Engineer: What surface does this minibinder cover on its target, a phage protein from Listeria?

Analyst: Mostly exposed loops and neighbouring stretches of helix, mixing hydrophobic side chains, charges and accessible backbone. Every structure and effect here is computed, with nothing measured in a lab.

Engineer: The target sequence is MIIHNKGKYTYNIGARIIPGANNLEGSDIDAYKAAVKLPLNAALVKAGTIVQEAEDITQMNVEKAGDLINDTWDLQVLDQFKEKEESSRSPRSTVIKALEKQVESIVNPPDEDRLENNGDGNPPE

The starting binder, our first working design, is VRERWRRWAENTLRTYPGLSNYELFRLANEWGAEQDMTREEYKEFHALFRRLIREWRRRRRRAAA

Here is the predicted structure of the unmutated complex.
Amino acid sequence: MIIHNKGKYTYNIGARIIPGANNLEGSDIDAYKAAVKLPLNAALVKAGTIVQEAEDITQMNVEKAGDLINDTWDLQVLDQFKEKEESSRSPRSTVIKALEKQVESIVNPPDEDRLENNGDGNPPE
Amino acid sequence: VRERWRRWAENTLRTYPGLSNYELFRLANEWGAEQDMTREEYKEFHALFRRLIREWRRRRRRAAA
């Protein structure tokens, strides 16, 4: 279950909802669904601070999936999105490329190796 | 100055010297979530950790040469 936190803060809504995209699984889904009914949490959803996007990334069109991916900062969430897309009946290469780009931007920001591109232990990519 | 972030990062790099960038950032995501970081704090923390990883590996390469 994809929950997009567009706000500044982490919210505790049955599960920890960090800034950016979250992917709730198992009992966290049930805990969220119970906790979101509380008036203060429901107000966050009504205000658009917490957005209940989709069950998984394959249910989002390419444009919406791309926008979500660009605000996903948790690598486990990105890996879960990629695994789901790859296991779908018709994997979308545009979505997979966006996921790979977002992972790379987190772990190795794109500086085009202009400052130091001699491969300090990295593969020759 | 976020001294506790630097201390965590340095301890993590010493404890797990063989982890990839991906694996190191998986640990950073988990620890950062426990710290209730704001959106801006996540950005600062990731930038700091990326710098520390590069510096630590550069020192390791120089020591091996």

How should R61A rank against it?

Analyst: About level in predicted binding. The pose shifts, but neither arginine nor alanine at this helix 3 position holds a steady contact. We keep R61.

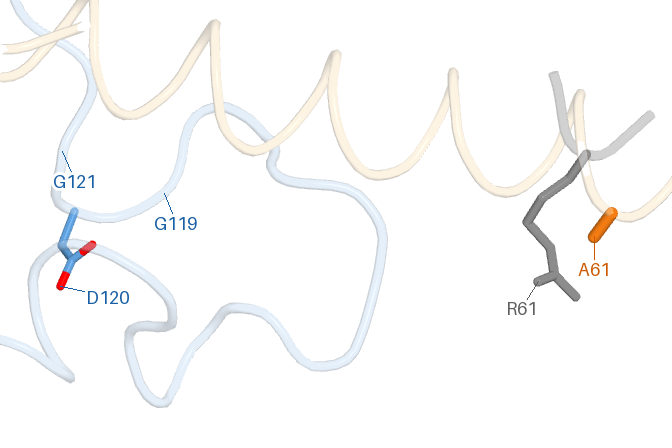
R61A near target G119, D120 and G121, with the old side chain gray, the new one orange and target residues blue. Only one of the repeated predictions is pictured each time, with dashes for its possible hydrogen bonds; only those that persist from model to model count as bonds in the text.

Engineer: I'm worried Y22L might wreck binding. Should I be?

Analyst: Binding is predicted to worsen, so Y22 stays. From helix 2, the tyrosine rests against target L75 and V103, while leucine reaches only L75. The ring probably spans this hydrophobic patch better.

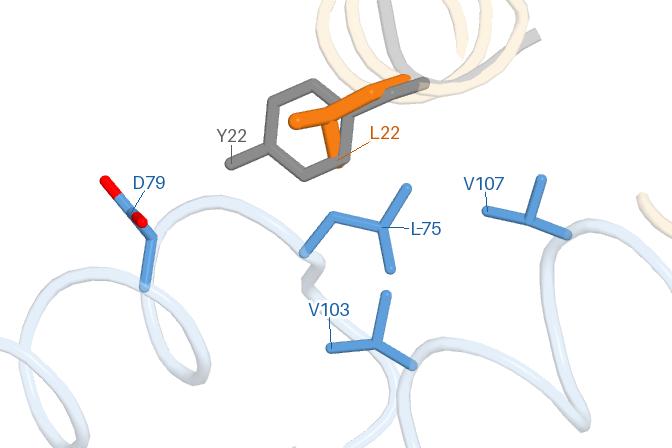
Y22L with target L75, D79, V103 and V107.

Engineer: Would N21F+R50K disrupt binding?

Analyst: Yes, severely in the prediction, and both are dropped. Binder N21 in helix 2 and R50 in helix 3 hydrogen-bond to the backbone of target V107 and I106, respectively. The variant cannot be placed reliably, so its contacts are unknown and neither mutation can be singled out.

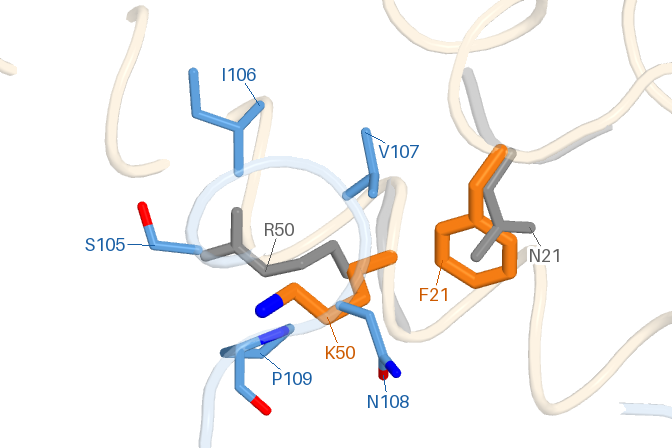
N21F+R50K laid onto the earlier pose, with target I106, V107 and P109.

Engineer: If F25M were the only difference, would binding remain the same?

Analyst: No, it is expected to increase, and this becomes the working design. In helix 2, phenylalanine lies against target I106 and V107, whereas methionine touches only V107. A flexible hydrophobic chain may fit more comfortably than a rigid ring.

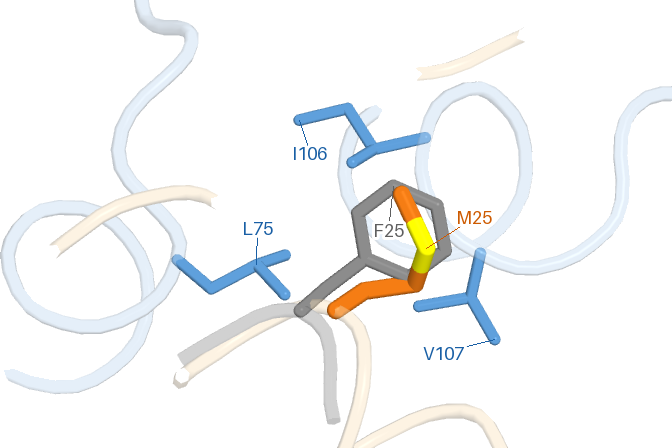
F25M with target L75, I106 and V107.

Engineer: Predict the outcome of R58A on complex formation.

Analyst: It is predicted to be essentially unaffected. Neither residue engages the target steadily from this late stretch of helix 3. R58 stays.

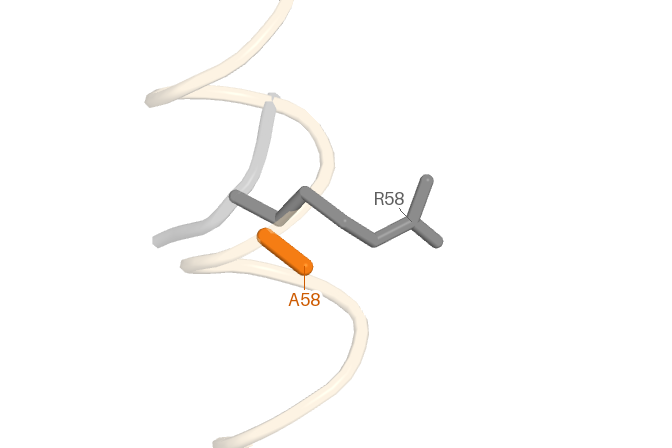
R58A, with no target residue close enough to draw.

Engineer: Real talk, is R50Y bad news for binding?

Analyst: Yes, predicted binding suffers, so we keep R50. Tyrosine retains arginine's packing against target P109 and adds N108, but loses the hydrogen bond to the I106 backbone. That bond seems worth more than the extra packing.

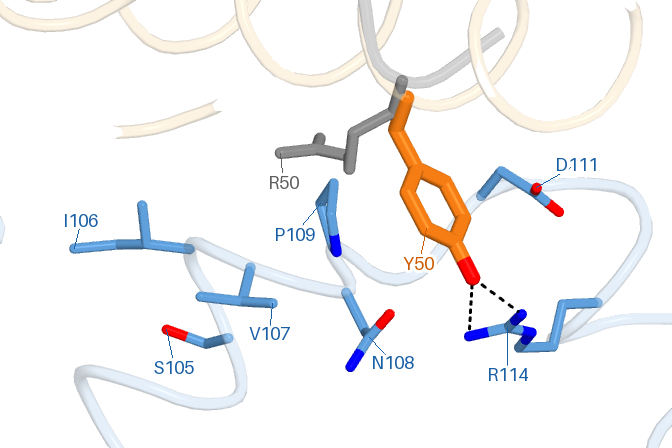
R50Y with target I106, N108 and P109.

Engineer: Where does A33V rank against the working design?

Analyst: About level, as modelled. This helix 2 position hydrogen-bonds to target R16 through its backbone, which valine preserves. Added contact with target I18 brings no clear benefit, and A33 stays.

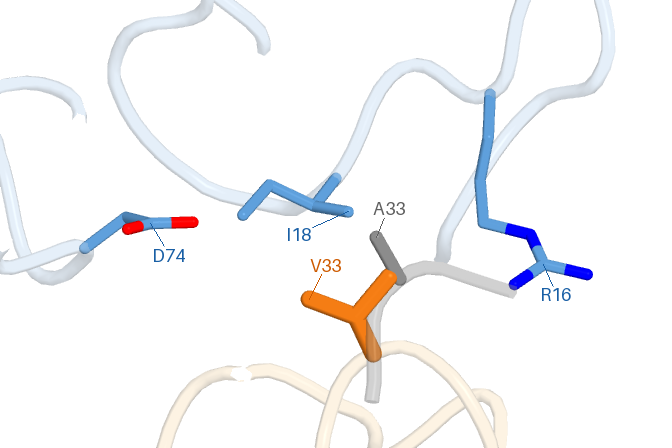
A33V with target R16, I18 and D74.

Engineer: Should I worry about Y22R?

Analyst: Yes, binding is predicted to weaken. In the working design, Y22 covers target L75, V103 and V107 and hydrogen-bonds to D79. Arginine makes a salt bridge with D79 and keeps V107, but gives up L75 and V103. The charge pair apparently cannot replace that hydrophobic coverage, so Y22 remains.

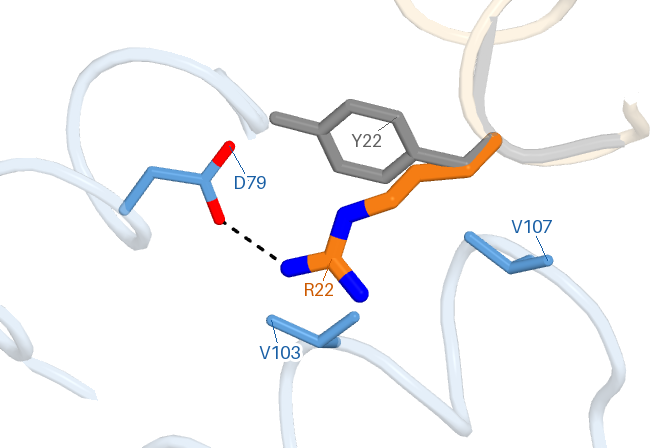
Y22R with target D79, V103 and V107, the old binder laid onto the new pose.

Engineer: Does A33L+R39M disrupt binding?

Analyst: Yes, the predicted loss is large, and neither is kept. Binder R39, in helix 3, hydrogen-bonds to the backbone of target N5, G7 and K8, leans on K8 and P19, and forms a salt bridge with D71. Methionine trades all that for packing against target W73. Binder L33 makes the same contacts valine did, so I suspect R39M, though the pair cannot prove it.

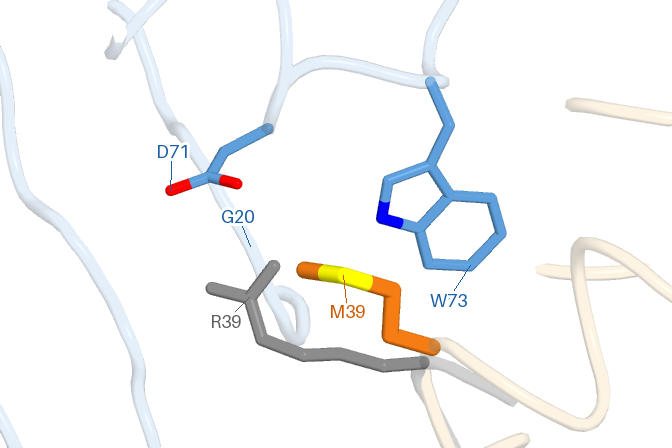
R39M with target G20, D71 and W73, the old binder laid onto the new pose.

Engineer: With N21Y alone, would binding stay the same?

Analyst: No, it is expected to decrease. Binder N21 now only grazes target V107. Tyrosine settles against target P109, while binder R26 loses target L75. A bulky ring may unsettle the neighbouring fit, so N21 stays.

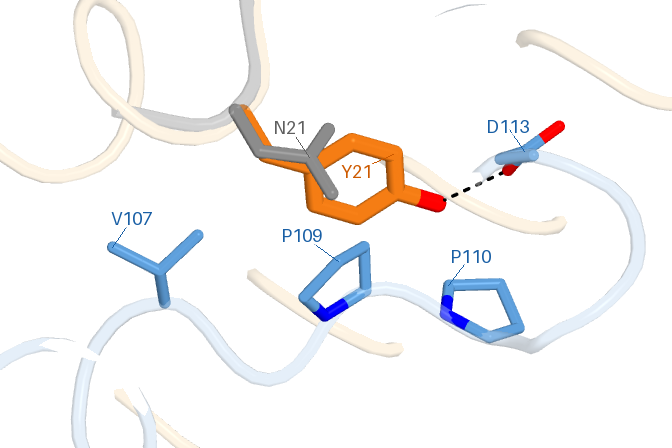
N21Y with target V107, P109 and D113, the old binder laid onto the new pose.

Engineer: What does Y42I do to complex formation?

Analyst: Complex formation is predicted to be favoured, making this the working design. The helix 3 tyrosine only brushes target I18 and P19. Isoleucine packs properly against P19, and binder T38 gains contact with target K8. A compact hydrophobic residue may let this loop sit closer.

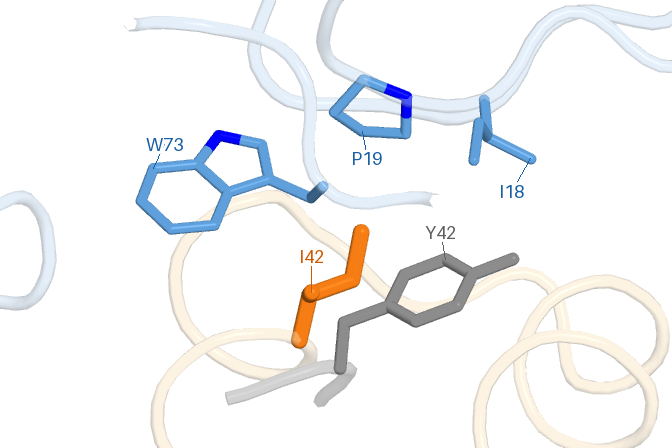
Y42I with target I18, P19 and W73.

Engineer: Is M25Q bad news?

Analyst: Yes, predicted binding falls, and M25 stays. Glutamine touches target I106 as well as V107, and other contacts appear elsewhere. Burying a polar amide against hydrophobic side chains may cost more than those contacts return.

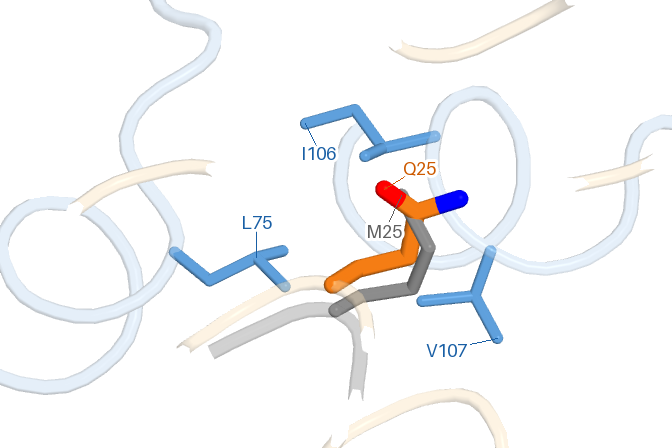
M25Q with target L75, I106 and V107.

Engineer: How should V1S+R60Q be ranked?

Analyst: Above the working design in predicted binding, so both carry forward. Neither the binder's first residue nor position 60 in helix 3 contacts the target steadily, before or after. The contacts don't explain the gain, and neither mutation can take the credit alone.

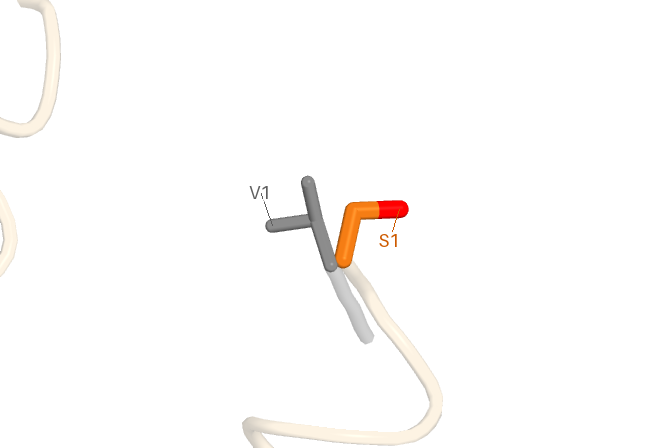
V1S, with no target residue close enough to draw.

Engineer: I'm worried N21I might hurt binding. Will it?

Analyst: No, the prediction barely moves. Asparagine skims target V107 and P124, while isoleucine sits against V107 and binder M25 picks up target I106. The extra hydrophobic contact seems tolerated without helping, so we keep N21.

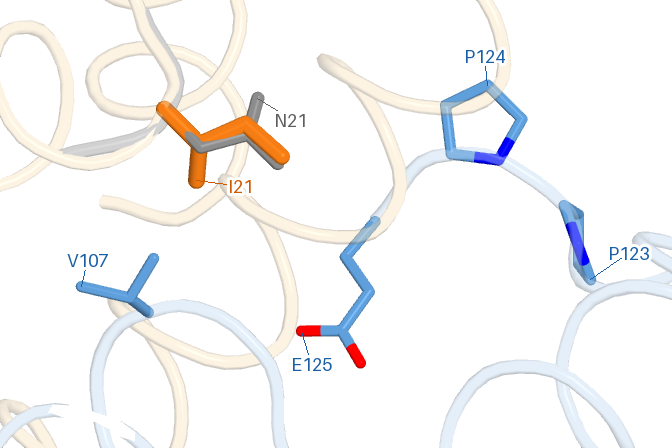
N21I with target V107, P123 and P124.

Engineer: Would H46K disrupt binding?

Analyst: Yes, modelled binding is weaker, and H46 stays. This helix 3 histidine lies against target W73. Lysine instead hydrogen-bonds to the W73 backbone and touches target I106. Ring packing against the tryptophan is probably the more useful interaction.

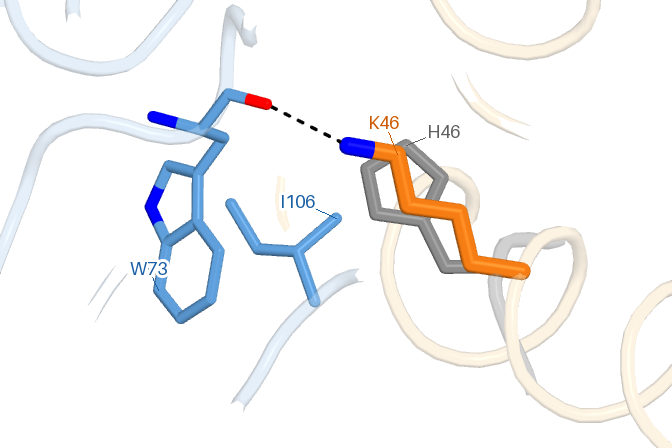
H46K with target W73 and I106.

Engineer: If R39V+A47F were the only changes, would binding hold?

Analyst: No, it is predicted to decrease, so both are dropped. Valine touches target P19 and W73 but loses arginine's hydrogen bonds and salt bridge. At position 47 in helix 3, a glancing contact with target E112 becomes one with L115. The pose shifts, and binder Y22 loses target L75, D79 and V103. Either mutation could contribute.

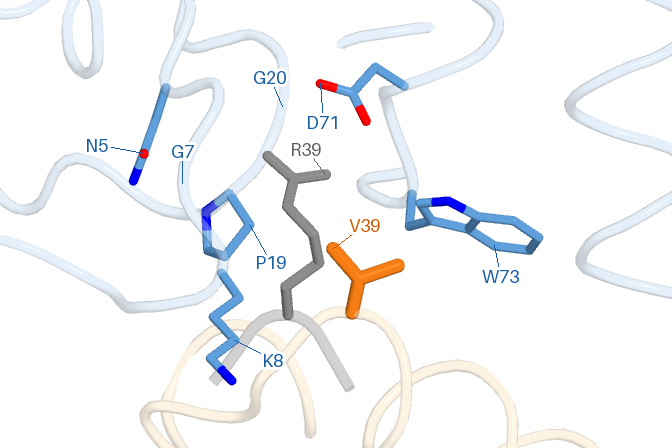
R39V with target N5, G7, K8, P19, D71 and W73.

Engineer: Predict the effect of N21D+R57K on complex formation.

Analyst: It is expected to stay about the same. Aspartate, like asparagine, only grazes target V107, and lysine loses the faint contact between binder R57 in helix 3 and target E125. Both positions look peripheral, and neither mutation is kept.

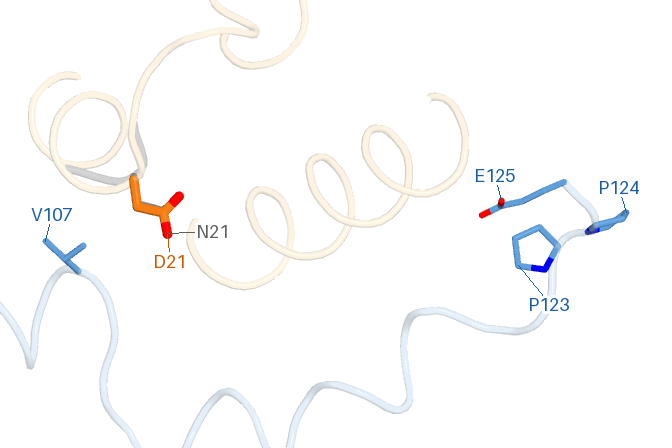
N21D with target V107, P124 and E125.

Engineer: Real talk, is R39Q+R57Y bad for binding?

Analyst: Yes, predicted binding drops sharply, and we keep neither. Glutamine retains the backbone bond to target K8 and the P19 contact, but loses N5 and G7, and the D71 salt bridge becomes a neutral hydrogen bond. Binder I42 also loses target P19, and Y57 holds no steady contact. Arginine's reach and charge at 39 probably matter, though the mutation is not isolated.

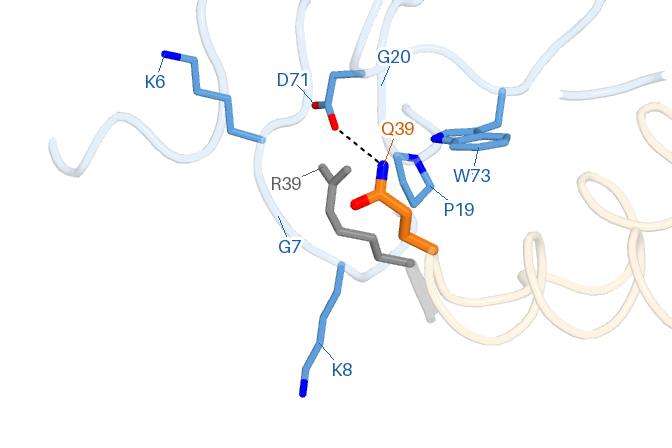
R39Q with target G7, K8, P19 and D71.

Engineer: How does T38M rank?

Analyst: About level in the prediction. From the loop before helix 3, threonine touches target K8 and Y9, while methionine keeps only Y9. That K8 contact seems dispensable, and T38 stays.

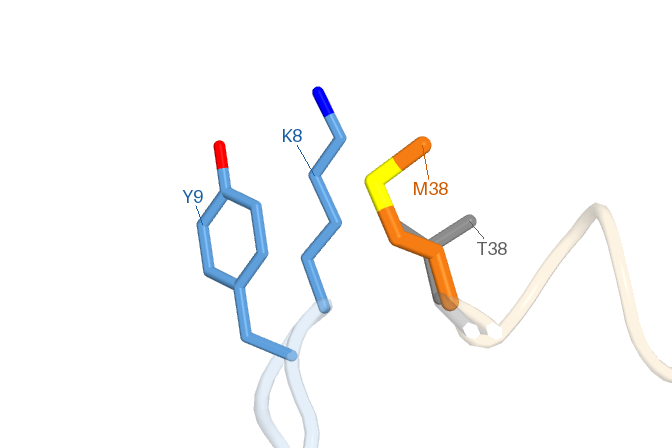
T38M with target K8 and Y9.

Engineer: Which design comes out best overall?

Analyst: V1S+F25M+Y42I+R60Q, which ranks far above the start in predicted binding and has a confidently modelled interface.

Its sequence is SRERWRRWAENTLRTYPGLSNYELMRLANEWGAEQDMTREEIKEFHALFRRLIREWRRRQRRAAA

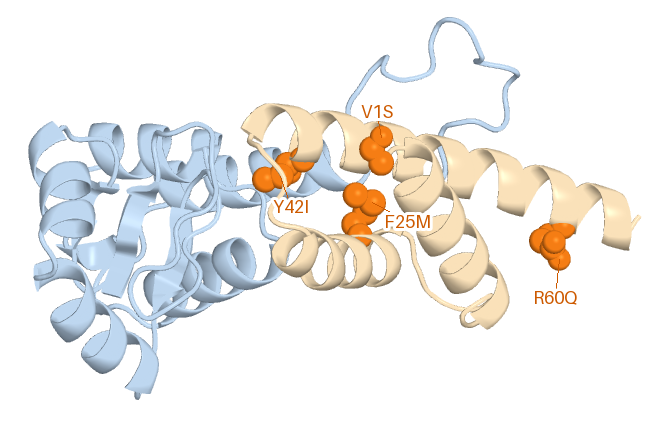
The final complex, with the target pale blue, the binder pale orange and side chains that differ from the start as orange spheres.

Engineer: So what does this target want from a binder?

Analyst: On helix 2, the predictions favour tyrosine at 22, covering target L75, V103 and V107 while hydrogen-bonding to D79, and a flexible hydrophobic methionine at 25. On helix 3, they favour compact isoleucine at 42 against target P19, histidine at 46 against W73, and arginine at 50, reaching the I106 backbone and E112. Arginine at 39 appears central, tying the target's N5 to K8 backbone to D71, although it is only ever replaced alongside another mutation.

Binder R26, D36 and R54 add salt bridges to target D79, R16 and E112/D113, respectively, and binder N29 bonds to the backbone of target W73 and L75, but those positions are untested. The predictions argue against a bulky ring at 21, leucine or arginine at 22, a polar amide at 25, lysine at 46 and tyrosine at 50. Extra contacts alone are a poor guide, since the favoured side chains seem to be those that match the shape and polarity of their patch.